# Recognition of a BolA Family Regulator by a Nanobody

The surface covered by this nanobody was a largely helical face of a BolA family transcriptional regulator from a Gammaproteobacteria bacterium. It offered leucines and a tyrosine for nonpolar contact, along with aspartates that could pair with positive charges. All structures and binding outcomes described here came from computation, with no experimental measurement behind them.

Target sequence: MDNNQIQELIRSYLDDVSDLSISGQDCNFSIKIVSKDFINMSTIDRHKVIMKLFTDLLQSGELHAISLDLKAPSEV

Starting nanobody: QVQLQESGGGLVQAGGSLRLSCAASGRVSIISEMGWYRQAPGKERELVATIRVTGRTKYADSVRGRFTIARDNAKNTVYLQMNSLNPEDTAVYYCNAIEIDVLDLVTDDYWGQGTQVTVSS

Co-folded model of the target and the binder:
């Protein structure tokens, strides 16, 4: 699974993505997302919602590990 | 595959309220958006309200302030609270869900069979 596929998945999943940065290789990715969808959400709830997107991919081995940085636009 | 089960429609007098429910079954992993559409006789199907997995909502202008959409992500269930109903709200209401297949990067669109809402004057 590559950077472009992860980006398409995130943009399909979230309604408003103002910034999206993906780094890494070999199924190990660091992902930064800035989205209005995170407004009024706790950090824990943000991680839960985003991790649901990747749970099956981590279990199947399409992804090995991900690291998340999830911010509302006002938090940058 | 996803199957949508609607409930809560019926006959109500103007000014009244109804609550629609729609549960998704069939063991899907990712439903990114759920919503309600309606179709009145002689009209095209129109958006009523949507809610994303994040809780972000959209409403048709005609229902804003009167209808509230809510979602229980753990149950894959969407609700539509319809208040201050008027005869122009009479329609068949359809549940909709958008599933993301994360392995194929494909979105699939599912529809319920519809539930009749009739508002008498």
């Amino acid at each position: 699974m590559d950077n472009n596929q992860i980006q398409e998945l995130i943009r399909s999943y979230l309604d408003d993505v103002s910034d999206l940065s993906i780094s890494g290789q070999d199924c190990n990715f660091s992902i930064k997302i800035v989205s209005k969808d995170f407004i009024n959400m706790s950090t824990i709830d943000r991680h839960k919602v985003i991790m649901k997107l990747f749970t099956d991919l981590l279990q199947s081995g399409e992804l090995h590990a991900i690291s998340l940085d999830l911010k509302a636009p006002s938090e940058v | 595959q996803v199957q949508l089960q609607e409930s809560g429609g019926g006959l109500v007098q103007a000014g009244g309220s109804l609550r629609l429910s729609c549960a998704a079954s069939g063991r899907v992993s990712i439903i990114s958006e759920m919503g309600w559409y309606r179709q009145a006789p002689g009209k095209e199907r129109e958006l009523v309200a949507t809610i994303r997995v994040t809780g972000r909502t959209k409403y048709a202008d005609s229902v804003r302030g009167r209808f509230t959409i809510a979602r229980d992500n753990a149950k894959n269930t969407v609700y539509l609270q319809m208040n201050s109903l008027n005869p122009e709200d009479t329609a068949v209401y359809y549940c909709n869900a958008i599933e993301i297949d994360v392995l194929d990067l494909v979105t699939d669109d599912y529809w319920g069979q519809g539930t009749q809402v009739t508002v008498s004057s």

Residues are numbered sequentially along each chain, without an antibody numbering scheme. At the start, the binder's Ile30, Ser32, Val53 and Ile100 gathered around target Tyr13. In the binder's CDR2 loop, Arg52, Thr54 and Arg56 faced the acidic patch of target Asp15 and Asp37, while its CDR3 loop laid Val102 and Leu105 against target Leu9. Each candidate was made by editing the current lead, initially this starting nanobody, and was compared with it.

## The rim and the acidic patch

The first candidate combined Ser29 to Asp with Leu103 to Val. The serine had grazed target Asp56, and the leucine had just reached target Leu57 and Ser60. Predicted binding was weaker. The complex could not be modelled reliably, but an aspartate may have been repelled by target Asp56, and valine would have had less reach.

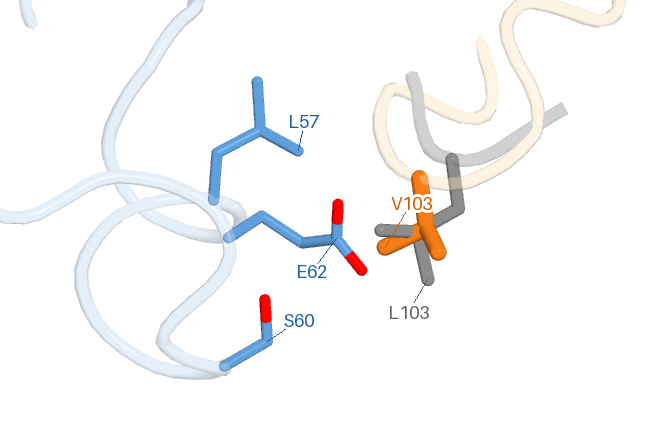
Leu103 to Val near target Leu57, Ser60 and Glu62, with the old side chain gray, the new one orange and target residues blue. The close-ups each come from a single predicted structure, whose polar contacts are dashed; some don't hold up in repeat predictions, and the text doesn't count them.

Arg52 to Leu replaced a side chain that hydrogen-bonded to the backbone of target Tyr13 and rested against target Asp15. The edit was predicted to diminish binding sharply. No dependable structure emerged, though leucine's inability to supply that hydrogen bond was a likely cause.

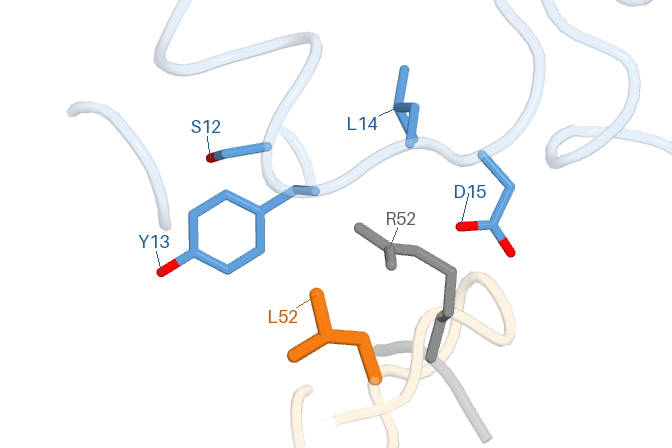
Arg52 to Leu beside target Ser12, Tyr13, Leu14 and Asp15.

Arg52 to Tyr came with Arg56 to Gln and Ile100 to Val. Alongside Arg52 and its backbone bond, Arg56 had formed salt bridges with target Asp15 and Asp37, and Ile100 had contacted target Ser12 and Tyr13. Predicted binding was much weaker. The new contacts were uncertain, and removing positive charge opposite the aspartates was only one plausible explanation.

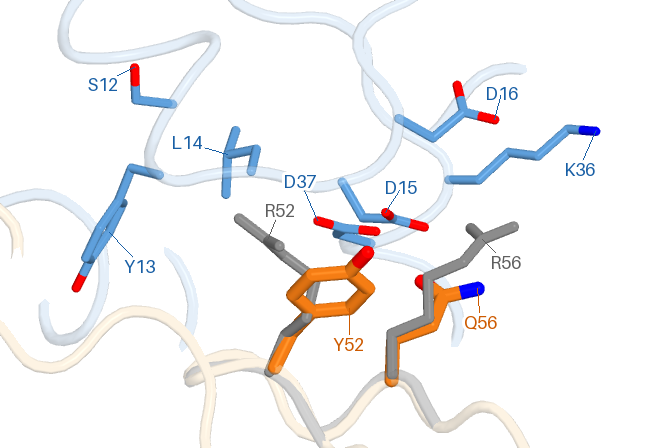
Arg52 to Tyr and Arg56 to Gln, superimposed on the current lead's pose near target Tyr13, Asp15 and Asp37.

Another candidate carried Ser29 to Tyr, Lys58 to Asp and Val102 to Pro. The serine had brushed target Asp56, the lysine had no lasting partner, and the valine had touched target Leu9. Together the edits were predicted to destabilize the complex. Without a trustworthy model, the effects of added bulk, reversed charge and a constrained backbone could not be separated.

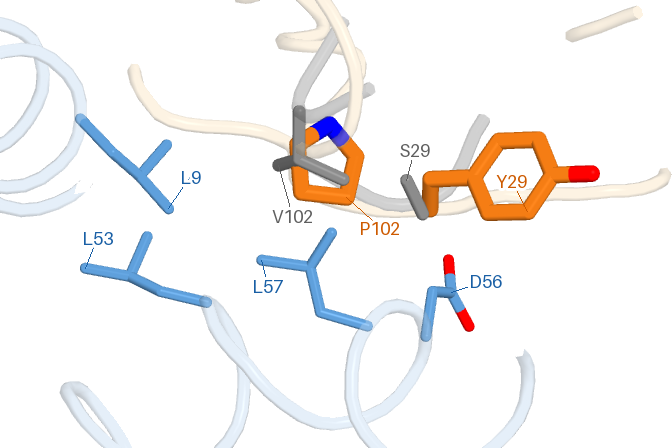
Val102 to Pro and Ser29 to Tyr with target Leu9, Leu53, Asp56 and Leu57.

Thr54 to Asn and Leu103 to Ile altered, respectively, a contact with target Asp37 and a glancing approach to target Leu57 and Ser60. Predicted binding was far weaker. The nanobody could not be placed with confidence, leaving the large effect of these modest changes unexplained.

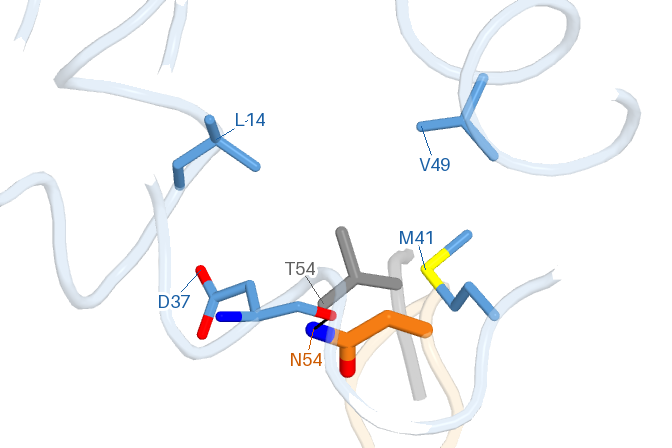
Thr54 to Asn among target Leu14, Asp37, Met41 and Val49.

## CDR3 and the target helices

Val28 to Ile was paired with Leu103 to Phe. The valine had made no persistent contact, and the leucine only skimmed target Leu57 and Ser60. This pair was predicted to boost binding greatly, and the candidate became the current lead. Phe103 lay against target Asp56, Leu57, Ser60 and Glu62, and the binder's Leu105 gained contact with target Glu8. Since Ile28 still had no steady partner, the broad aromatic ring was the likelier contributor, although neither edit was tried alone.

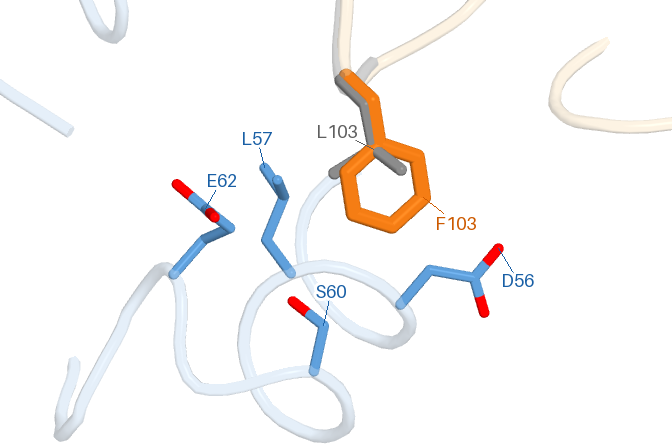
Leu103 to Phe beside target Asp56, Leu57, Ser60 and Glu62.

Val102 to Pro changed a residue that now touched target Leu9 and Leu57. Predicted binding was weaker. Proline kept those neighbours, and the binder's Ile30 added target Leu53, so the contacts did not explain the decline. Proline's restricted backbone may have suited the loop poorly.

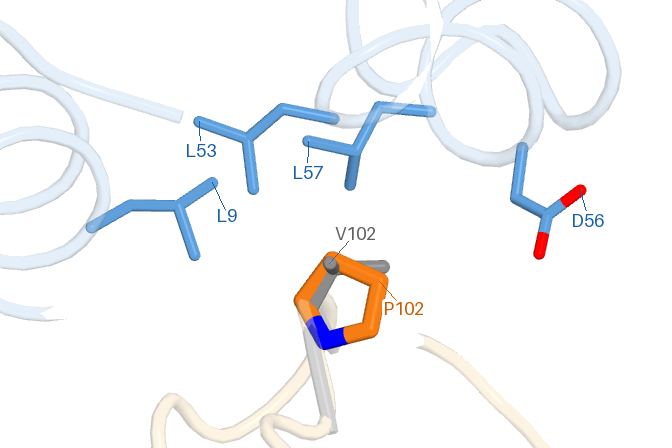
Val102 to Pro near target Leu9, Leu53 and Leu57.

Phe103 to Asn and Leu105 to Arg replaced the ring lying over target Leu57 and a leucine contacting target Gln5, Glu8 and Leu9. They were predicted to destabilize the complex severely. Asn103 only grazed target Asp56, while Arg105 formed a salt bridge with target Glu62. The binder's Ile30 gained target Leu53, but Val102 lost target Leu9, Arg52 lost a backbone bond to target Ser12, and Arg56 fitted less closely against target Asp15. The new charge pair apparently could not repay those losses.

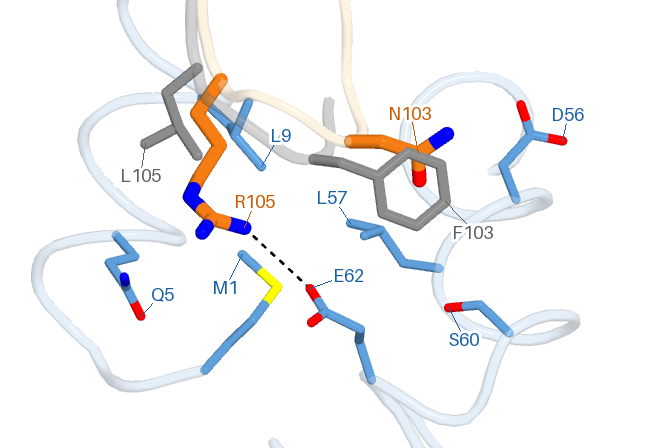
Leu105 to Arg and Phe103 to Asn with target Gln5, Leu9, Asp56, Leu57 and Glu62.

Ser32 to Phe enlarged a residue touching target Tyr13, while Phe103 to Tyr added a hydroxyl to the ring against target Asp56, Leu57, Ser60 and Glu62. Much weaker binding was predicted. No reliable arrangement was found; crowding at the target tyrosine or burial of the hydroxyl could have been responsible.

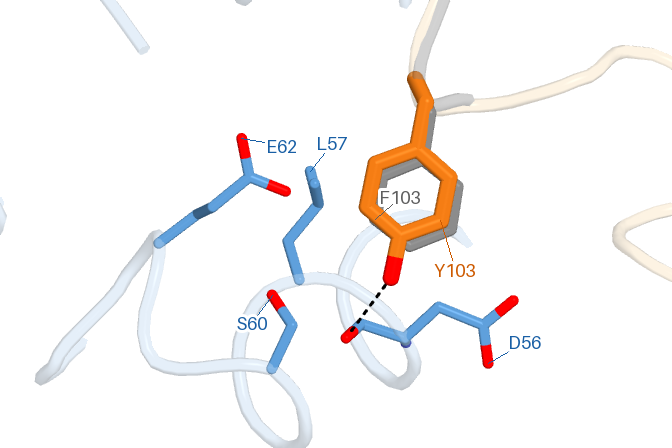
Phe103 to Tyr near target Asp56, Leu57, Ser60 and Glu62.

## CDR2, the target backbone and the aspartates

Arg52 to Pro was combined with Arg56 to Leu. In the current lead, Arg52 hydrogen-bonded to the backbone of target Ser12 and Tyr13, and Arg56 bridged target Asp15 and Asp37. The edits were predicted to diminish binding greatly. The resulting geometry was uncertain, but neither new side chain could offer those polar interactions.

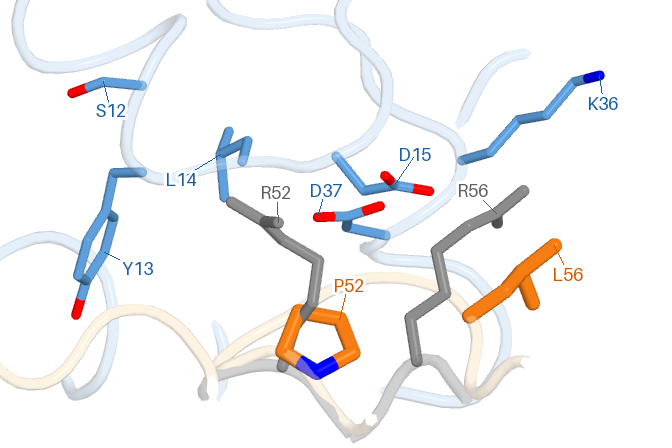
Arg52 to Pro and Arg56 to Leu, overlaid on the current lead's pose beside target Ser12, Tyr13, Asp15 and Asp37.

Arg52 to Lys and Thr54 to Ile changed the backbone-bonding arginine and the threonine beside target Asp37. Predicted binding was far weaker. The new lysine touched target Asp15 but made no backbone bonds. Ile54 reached target Leu14, Asp37 and Val49, while the binder's Ile100 lost target Ser12 and Tyr13. Positive charge alone seemed insufficient at binder position 52, though the isoleucine may have shared the blame.

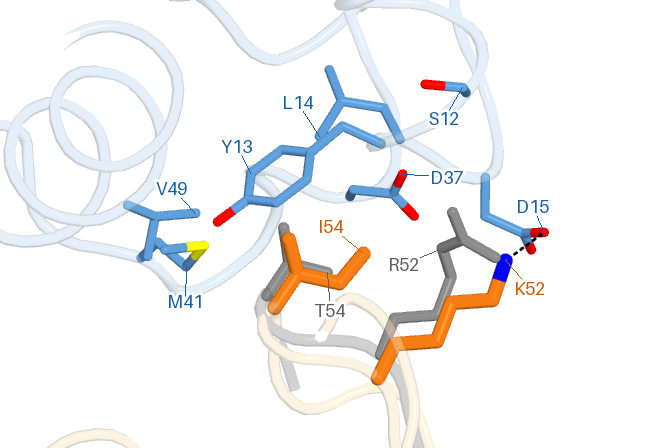
Thr54 to Ile and Arg52 to Lys with target Tyr13, Leu14, Asp15, Asp37 and Val49.

The next candidate joined Arg52 to Ser, at the target backbone, with Leu105 to Ile, against target Gln5, Glu8 and Leu9. It was predicted to destabilize the complex markedly. Its contacts could not be assigned, but serine was probably too short to span the gap that arginine had crossed.

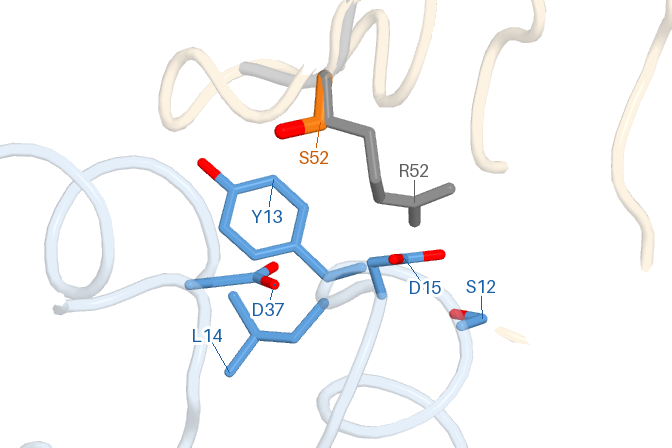
Arg52 to Ser, placed on the current lead's pose near target Ser12, Tyr13 and Asp15.

Arg56 to Tyr exchanged the salt-bridge partner of target Asp15 and Asp37 for an aromatic residue. Weaker binding was predicted. Tyrosine still leaned on target Asp15, but the salt bridges were gone, suggesting that contact without charge served this patch less well.

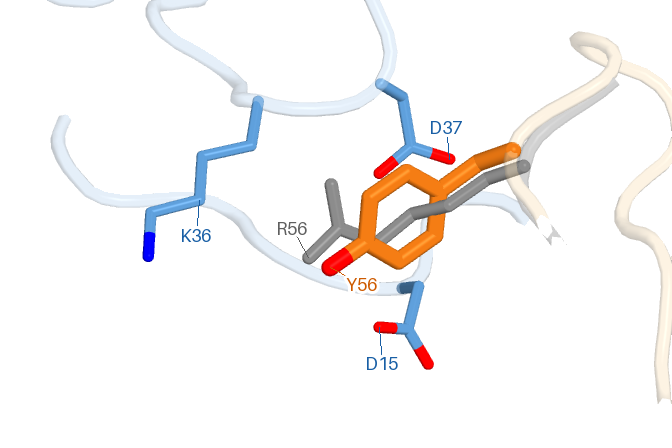
Arg56 to Tyr beside target Asp15, Lys36 and Asp37.

Arg52 to Leu was then made in the lead carrying Phe103, where the arginine bonded to the backbone of target Ser12 and Tyr13. Once more, predicted binding was much weaker. No convincing complex was obtained, and the broader CDR3 contact apparently had not made the arginine dispensable.

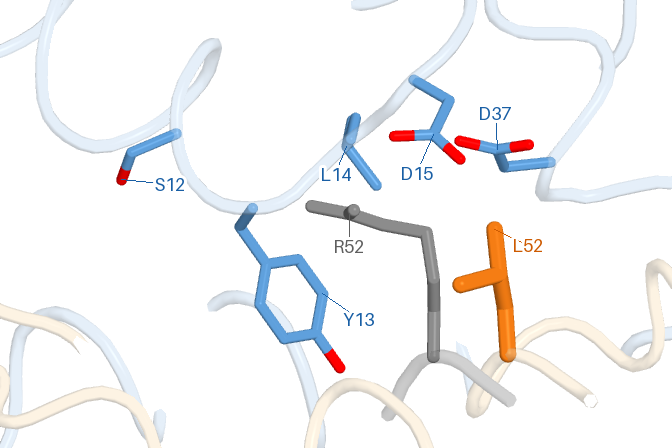
Arg52 to Leu with target Ser12, Tyr13, Asp15 and Asp37.

## The target's first helix and its surroundings

Leu105 to Tyr put a ring where leucine had met target Gln5, Glu8 and Leu9. This edit was predicted to diminish binding. Tyrosine kept target Gln5 and Leu9 but traded target Glu8 for Met1, and the binder's Ile30 picked up target Leu53. The larger, flatter side chain may have fitted the helix less snugly.

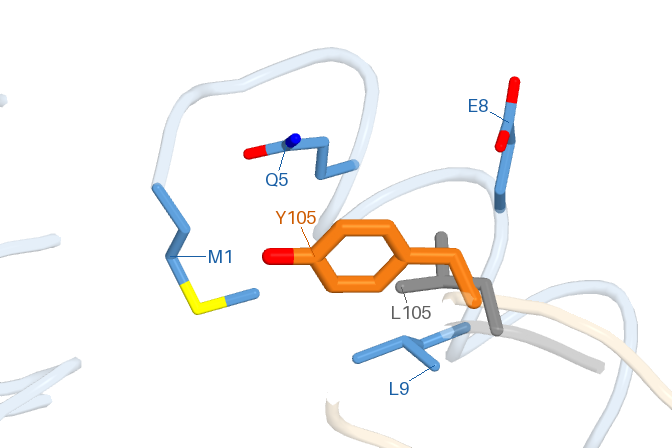
Leu105 to Tyr near target Met1, Gln5, Glu8 and Leu9.

Leu105 to Ile, this time alone, moved the branch point of the side chain facing target Gln5, Glu8 and Leu9. Predicted binding was stronger, making this candidate the current lead. Isoleucine touched the same residues, so the gain may have reflected a subtler match of shape. The result also implicated the serine in the earlier pairing of this edit with Arg52 to Ser.

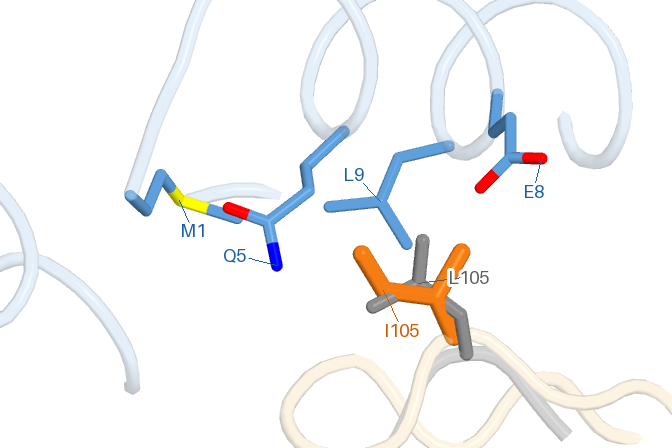
Leu105 to Ile near target Met1, Gln5, Glu8 and Leu9.

Ser32 to Pro, Val53 to Ile and Ile100 to Leu all changed neighbours of target Tyr13, with Ile100 also touching target Ser12. The combination was predicted to stabilize the complex and was carried forward as the current lead. Those contacts persisted, while Ile53 extended to target Val49 and Leu100 to target Leu9. A fuller nonpolar enclosure of the tyrosine probably helped, but no single edit could be credited.

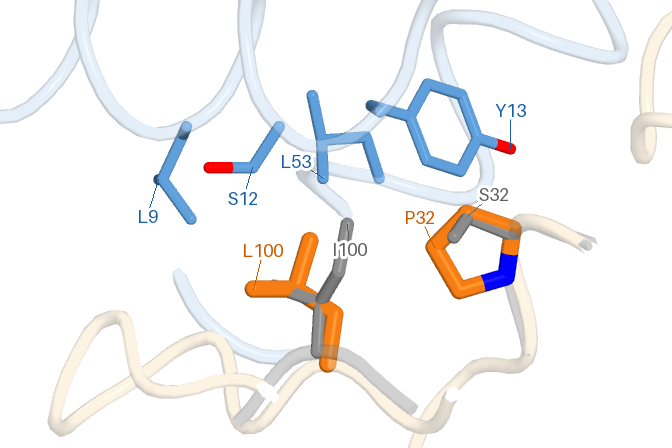
Ile100 to Leu and Ser32 to Pro with target Leu9, Ser12, Tyr13 and Leu53.

Arg56 to Tyr was coupled with Asp109 to Ser. The arginine now touched target Lys36 as well as bridging target Asp15 and Asp37, whereas the binder's Asp109 had no regular partner on the target. Predicted binding was far weaker. The structure was too uncertain to interpret, but lost salt bridges probably contributed, as with the earlier tyrosine at this position.

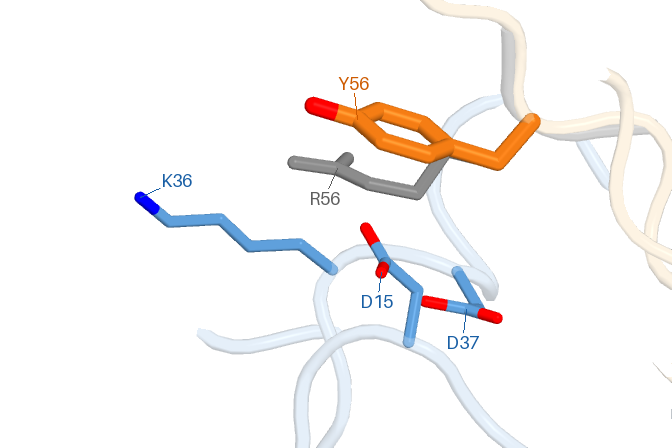
Arg56 to Tyr, superimposed on the current lead's pose beside target Asp15, Lys36 and Asp37.

## The interface as a whole

The best design carried Val28 to Ile, Ser32 to Pro, Val53 to Ile, Ile100 to Leu, Leu103 to Phe and Leu105 to Ile. Its predicted binding was much stronger than the starting nanobody's, and its interface was modelled with confidence.

Final nanobody: QVQLQESGGGLVQAGGSLRLSCAASGRISIIPEMGWYRQAPGKERELVATIRITGRTKYADSVRGRFTIARDNAKNTVYLQMNSLNPEDTAVYYCNAIELDVFDIVTDDYWGQGTQVTVSS

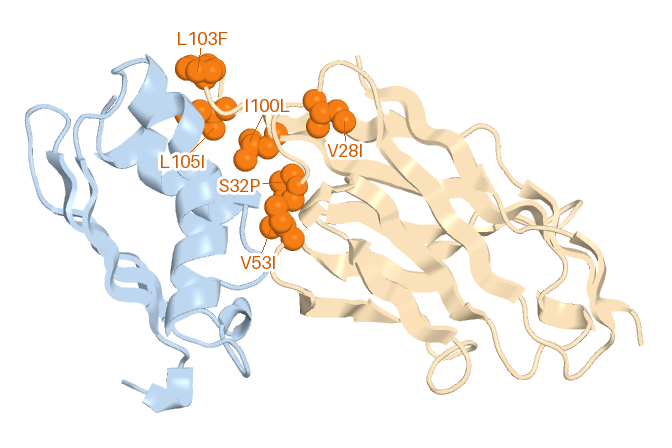
The final complex, with the target pale blue, the binder pale orange and side chains that differ from the start as orange spheres.

At the acidic patch, the predictions favored keeping arginine at binder positions 52 and 56. In the final model, Arg52 hydrogen-bonded to the backbone of target Ser12, Tyr13 and Leu14, and Arg56 paired with target Asp15 and Asp37. The binder's Thr54 added a hydrogen bond to target Asp37, and its Lys58 a salt bridge to target Asp15.

Elsewhere they favored closely fitting nonpolar side chains on the binder: Ile30, Pro32, Ile53 and Leu100 around target Tyr13, Val102 against target Leu9 and Leu57, Phe103 across the surface around target Leu57, and Ile105 on the target's first helix.

They argued against replacing either arginine, and against proline at binder position 102 or tyrosine at 105. Less certainly, because the edits came in combination, they disfavored replacing the binder's Thr54, or giving it a bulky ring at 32, a more polar residue at 103 or a charge at 105.